The starting design is a helical minibinder of 68 residues that sits against a bacterial copper-binding protein, on a patch made mostly of loops.

Target sequence: MKRRRFWGLLLAVPVLAGCFSSDPAGSDGGDADVIIDMTADLTYSPAAATARVGETVRWVNRSNVPHTVTADPDLAANAQSTLLPEGAAPFDSGLIDAGGSYAHTFTVPGTYRYFCRPHEGAGMIATIVVSE

Starting binder: SLDPFDTVLEIVKEDPNLRYKVNNMKEALEIAEKSGPAIGMISLRAFIKGMPPDEAEEVLEKLEERLQ

Backbone model:
Amino acid sequence: MKRRRFWGLLLAVPVLAGCFSSDPAGSDGGDADVIIDMTADLTYSPAAATARVGETVRWVNRSNVPHTVTADPDLAANAQSTLLPEGAAPFDSGLIDAGGSYAHTFTVPGTYRYFCRPHEGAGMIATIVVSE
Amino acid sequence: SLDPFDTVLEIVKEDPNLRYKVNNMKEALEIAEKSGPAIGMISLRAFIKGMPPDEAEEVLEKLEERLQ
């Protein structure tokens, strides 16, 4: 009986299933419109990406090296490492450990440049163009 | 002998032109603590590589002097 019984009614469908999921099947990319890898070579792959306003980008760390996704001029050692369109708020994931991920939904169109805080000096910098 | 991370941190603190970048250095130290010194050295090398070449060479020279 358990869950099926008190659940059978909900059909449940949803929330549940369609919901998100409880379900690990969406863990790697099912809930994101764009996927970007963070690599052991200290790169974002792809280093140039595009998305539309309202879309969610997910960075996945499949390497053994922790990384960040940071678009904040106050956190960059060099001003050229980051860029925010007018009206966009800065963001910073903090350290993303091996096997972890970070997602951001873009609501302001424009060109974003972002970097990895510990690896900025090695050129771990990328762009994403967000179009309407 | 000195811990390489602490040595670089001291060198950065002593040079006022470098103090501003201490936050990126803190991230490298956190990586070493969480993931071990080999992985932390990847991030430390990235920090030094981002410096102007003459500053990076000076930091490395001071590091060698302190490790003697």

Helix 2 of the binder supplies much of the interface. Its I31 nestles against the target's P66, L95 and P118, while E27 and K34 form salt bridges with target R117 and D97, respectively. From helix 3, S43 hydrogen-bonds to target H119. All structures and binding changes here are computed predictions, not measurements.

Q: After Y20K, does the binder hold the target more or less avidly?

A: Less avidly, the prediction says. Y20, in a binder loop, rests against target A77. With lysine there, the binder cannot be placed reliably, so there are no new contacts to explain the loss. The starting design stays.

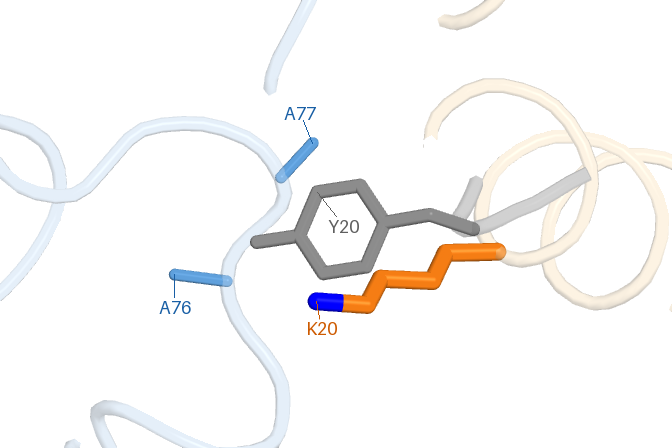
Y20K laid onto the earlier pose, with the old side chain gray, the new one orange, and target A76 and A77 blue. These views use one predicted model apiece and draw its polar contacts as dashes; the text goes by what most predictions agree on, which may be fewer bonds.

Q: If E27S goes into the binder, is the complex more or less stable?

A: About equally stable, as modelled. Serine gives up the salt bridge to target R117 and the contact with L95, but still touches R117 and P118. It also hydrogen-bonds to R117, whose backbone gains a bond from binder N24. These exchanges may cancel out, and the mutant is set aside.

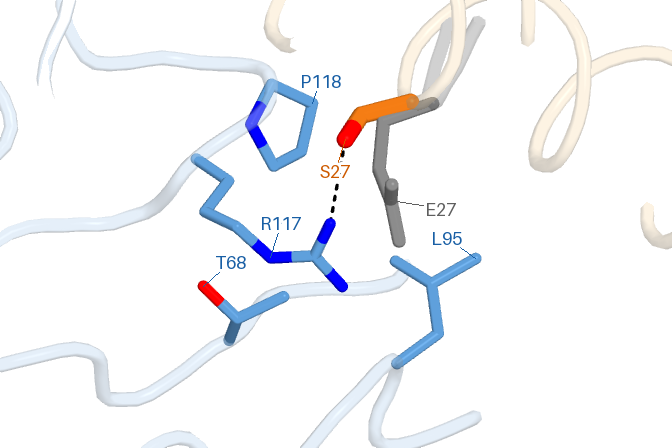
E27S beside target L95, R117 and P118.

Q: Could I31N weaken the interaction?

A: Yes, it is predicted to. Isoleucine lies against the target's nonpolar P66, L95 and P118, whereas the asparagine mutant has no dependable placement. A polar amide probably suits this patch poorly, since it would shed water without finding good hydrogen-bond partners. I31 stays.

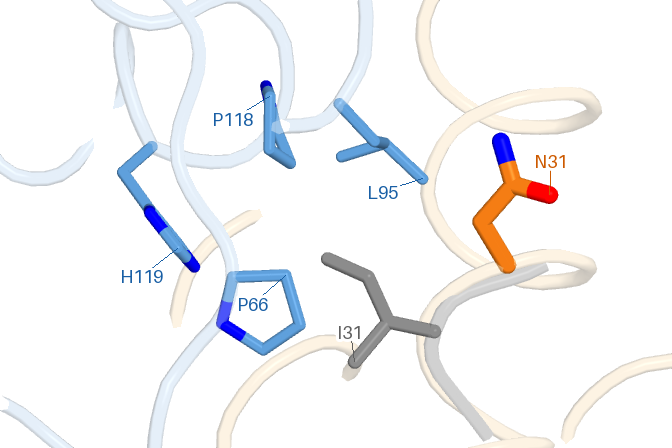
I31N laid onto the earlier pose, among target P66, L95, P118 and H119.

Q: Is K34R a favourable change for binding?

A: Yes, the predicted gain is large. Arginine keeps the salt bridge to target D97 and also leans on L95, while binder N24 gains a hydrogen bond to the backbone of target R117. The broad guanidinium group may cover this edge of the site better than lysine's small tip, so charge need not be the reason. This mutant becomes the best design so far.

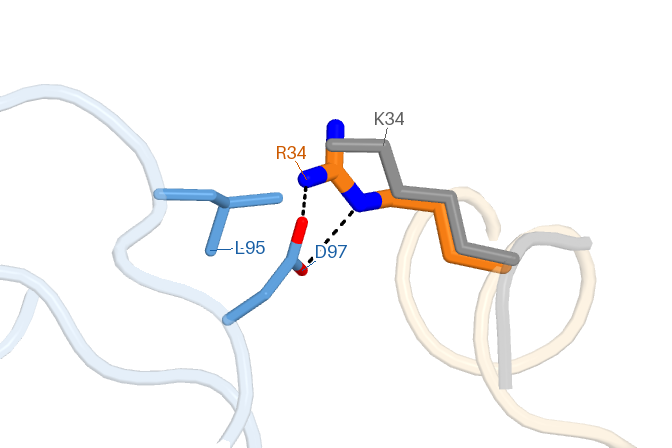
K34R with target L95 and D97.

Q: Gain, loss or no change from A28I with E61R?

A: A large computed gain. In helix 2, A28 has no lasting contact with the target, but the larger isoleucine reaches its P118. Position 61, in helix 4, makes no steady contact before or after, and binder I42 loses touch with target L42. Extra nonpolar burial is a plausible cause, though this mutant cannot separate the two replacements. Both are carried forward.

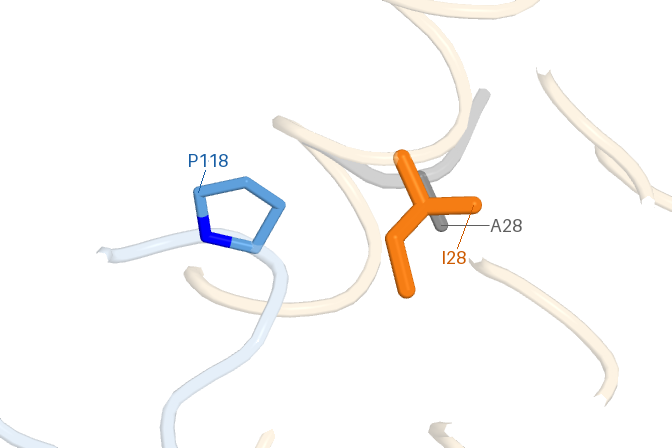
A28I with target P118.

Q: Does the mutant with I39P and A46K retain less affinity than the best design so far?

A: Yes, it is expected to retain less. Both positions lie in helix 3. I39 touches target N64 and V65, and proline keeps only V65. A46 grazes target L42 and A122, whereas lysine settles against L42. The binder shifts, bringing its S35 onto target P66. Proline lacks a backbone amide hydrogen and may disturb the helix, but either replacement could be responsible. Neither is kept.

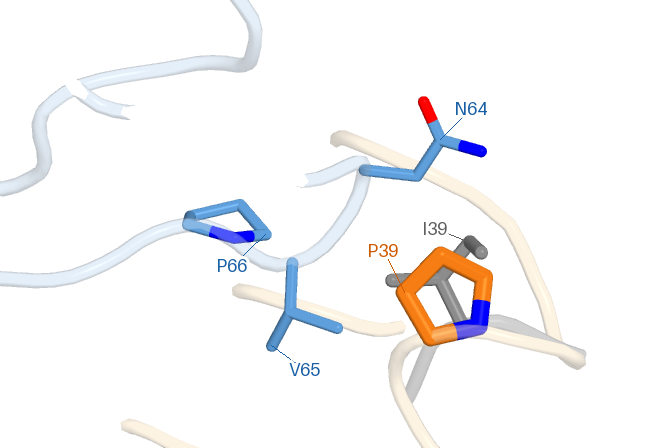
I39P near target N64, V65 and P66.

Q: After D3R and E27S together, is binding more or less avid?

A: More avid, by prediction. Position 3, in helix 1, has no steady target contact with either side chain. S27 again trades the salt bridge to target R117 for a hydrogen bond and stays against R117 and P118, while binder I39 loses its hold on target V65. E27S alone is neutral in the starting design, and the contacts do not explain why this pair helps. Both replacements join the best design so far.

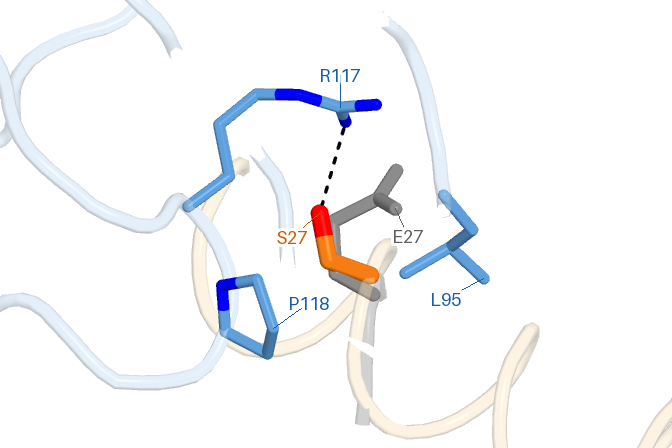
E27S with target L95, R117 and P118.

Q: With R34E in the binder, is the complex more or less stable?

A: About equally stable in the model. Glutamate loses both the contact with target L95 and the salt bridge to D97, and it puts a negative charge near that aspartate. The contacts do not explain this tolerance, which suggests that the present design does not depend on the salt bridge. R34 is retained.

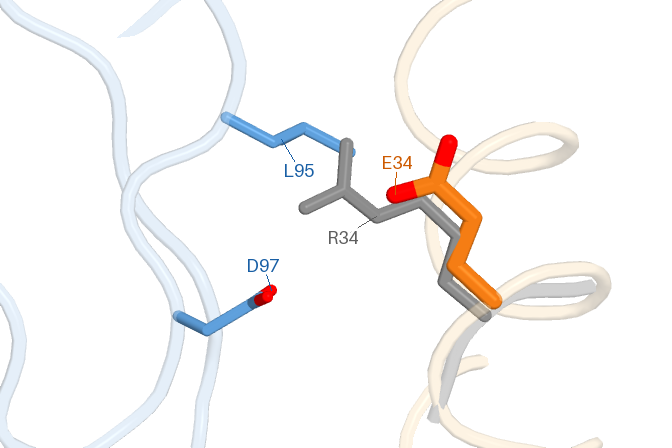
R34E beside target L95 and D97.

Q: Could Y20K combined with I39A weaken the interaction?

A: Unlikely; predicted binding stays similar. K20 keeps tyrosine's contact with target A77 and adds a hydrogen bond to N78. A39 gives up isoleucine's faint contacts with target N64, V65 and P66, and binder S27 loses its hydrogen bond to target R117. Small gains and losses may balance. The pair is not adopted.

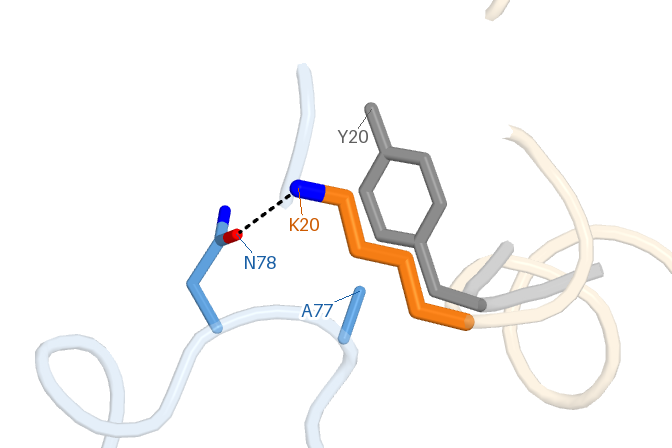
Y20K near target A77 and N78.

Q: Are L2I and D6E, taken together, favourable for binding?

A: They are computed to be neutral. Both are conservative replacements in helix 1, and neither position engages the target steadily before or after, which probably explains the result. The best design so far is unchanged.

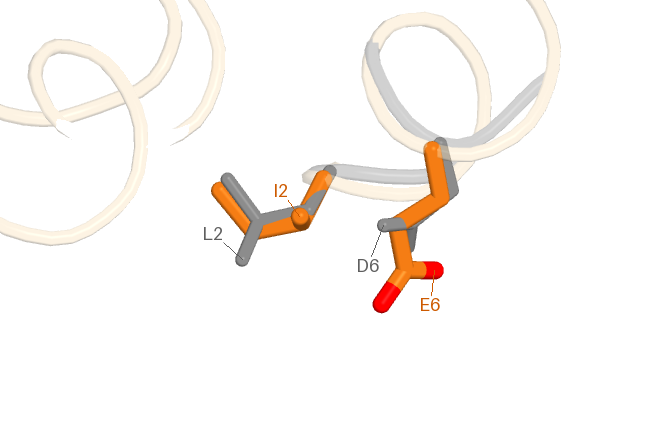
L2I and D6E, with no target residue close enough to be drawn.

Q: Gain, loss or no change from Y20K alone in the best design so far?

A: No predicted change. Lysine lies against target A77 as tyrosine does, and binder S27 loses its hydrogen bond to target R117. The same replacement harms the starting design, so the improved interface may rely less on this loop. The effect of a replacement depends on the sequence around it. Y20 stays.

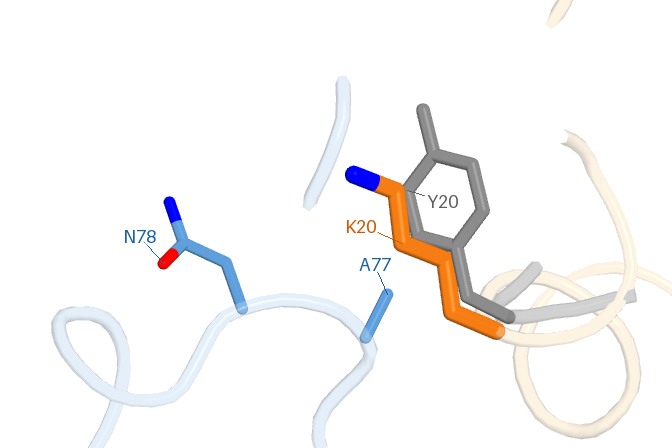
Y20K with target A77 and N78.

Q: Does the mutant with N23G and R61E retain less affinity than the best design so far?

A: No, its modelled affinity is about the same. In helix 2, N23 only brushes target D74 and L75, and glycine only brushes R117. Binder S27 loses its hydrogen bond to that arginine, and position 61 still has no steady contact. Restoring E61 without evident cost hints that A28I matters more in the earlier pair, although N23G clouds the comparison. Neither replacement is kept.

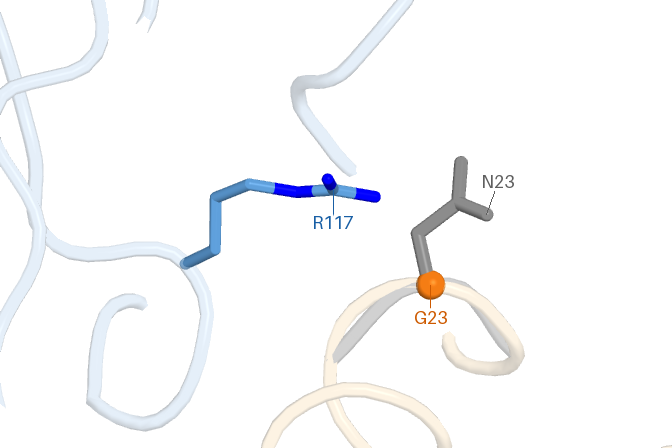
N23G near target R117, with the old binder laid onto the new pose.

Q: After I31V, does the binder hold on more or less avidly?

A: Apparently neither; predicted binding looks unchanged. Valine is one carbon smaller but still meets target P66, L95 and P118. Binder S35 now touches P66 too, and the hydrogen bond from binder S27 moves to the backbone of target R117. A compact, branched, nonpolar side chain seems sufficient here. I31 remains.

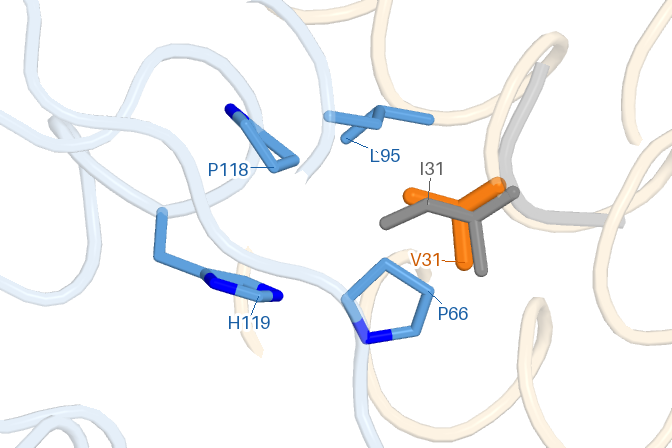
I31V among target P66, L95, P118 and H119.

Q: If S27F goes in, is the complex more or less stable?

A: Less stable, as computed. Phenylalanine keeps the contacts with target R117 and P118 and adds L95, while binder I39 regains target V65. The hydrogen bond to R117 disappears, but other mutants lose it without penalty. The likelier trouble is a rigid, bulky ring that fits this spot poorly. S27 stays.

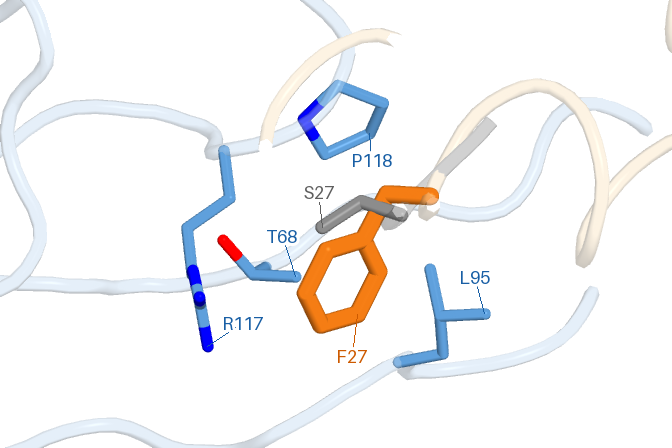
S27F beside target T68, L95, R117 and P118.

Q: Could N23T with S27A weaken the interaction?

A: Unlikely; it is expected to stay similar. Where N23 makes only glancing contact, threonine rests against target L75 and A77 and hydrogen-bonds to R117 and the backbone of L75. A27 loses serine's hydrogen bond but remains against target R117 and P118. The replacements may offset each other, or each may matter little. They are not carried forward.

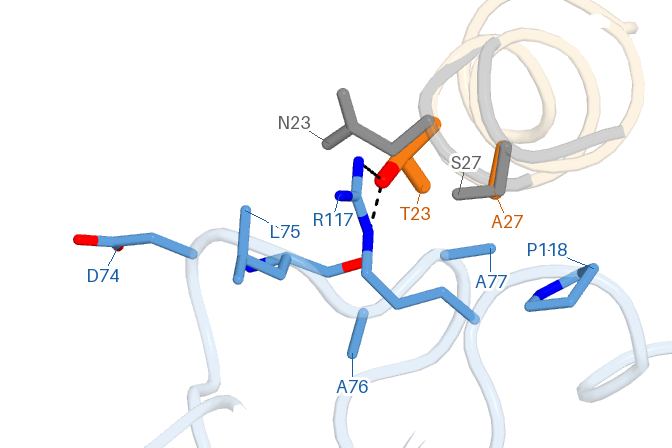
N23T and S27A with target D74, L75, A77, R117 and P118.

Q: Is I31F a favourable change for binding?

A: No, the predicted loss is large. Phenylalanine meets the same target residues as isoleucine, P66, L95 and P118, but the binder moves. Its Y20 leaves target A77, and its S27 loses both the bond to R117 and the contact with P118. In the new pose, binder N23 and I39 touch target A77 and P66, respectively, and binder E30 forms a salt bridge with R117. The ring is probably too large to let helix 2 seat as before. I31 is kept.

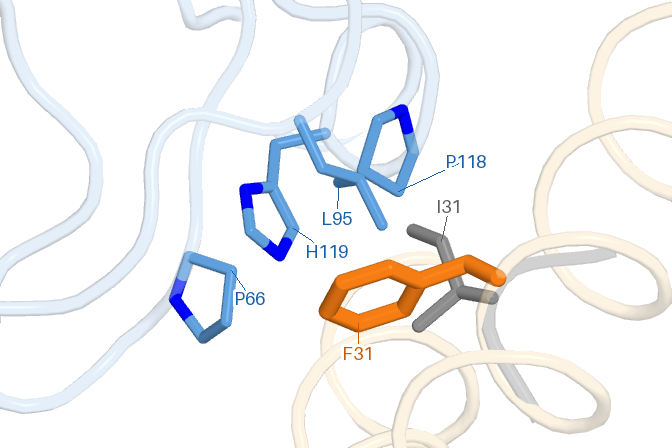
I31F among target P66, L95, P118 and H119, with the old binder laid onto the new pose.

Q: Gain, loss or no change from D6E with N24E?

A: No change is predicted. Position 6 again has no steady contact. In helix 2, N24 hydrogen-bonds to target E120 and the backbone of R117. Glutamate instead touches target P118 and E120 and bonds to the backbone of G121, while binder S35 meets target P66. These contacts may make up for the lost bonds and the like charge beside E120. The pair is left out.

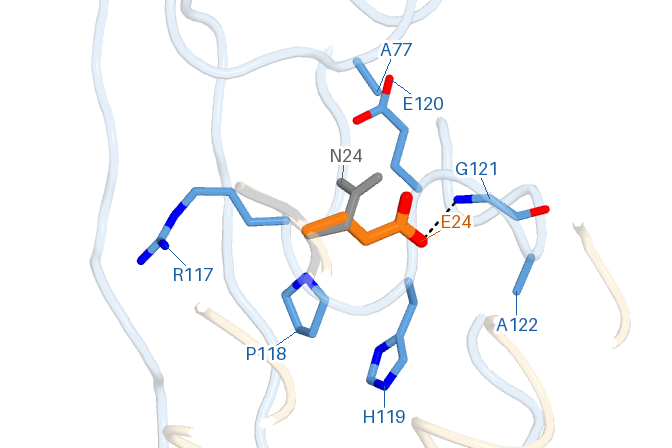
N24E near target R117, P118, E120 and G121.

The best design overall carries D3R, E27S, A28I, K34R and E61R. It is predicted to bind far better than the start, and its interface is modelled with confidence.

Final binder: SLRPFDTVLEIVKEDPNLRYKVNNMKSILEIAERSGPAIGMISLRAFIKGMPPDEAEEVLRKLEERLQ

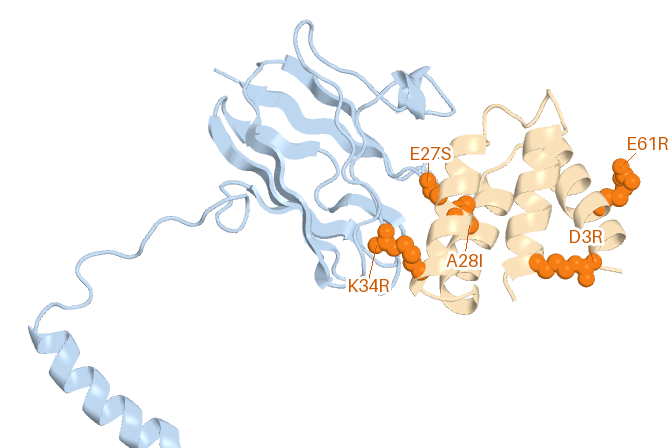
The whole final complex, with the target pale blue, the binder pale orange and the side chains that differ from the start as orange spheres.

Against this target, the predictions favour a helix that covers the nonpolar patch of P66, L95 and P118 with side chains of moderate size. Binder position 31 does best with isoleucine or valine, and isoleucine at 28, part of a strongly improved pair, extends the cover over target P118.

Around that centre, binder position 27 accepts serine, glutamate or, alongside T23, alanine. Arginine is preferred to lysine at 34, near target L95 and D97, although the improved design tolerates glutamate there, as it does lysine at 20. Binder N24 and S43 supply hydrogen bonds to the target's R117 to E120 stretch, though N24 appears replaceable and S43 is untested. The predictions argue against asparagine at 31, phenylalanine at 27 and especially at 31, and the combination of P39 and K46 in helix 3.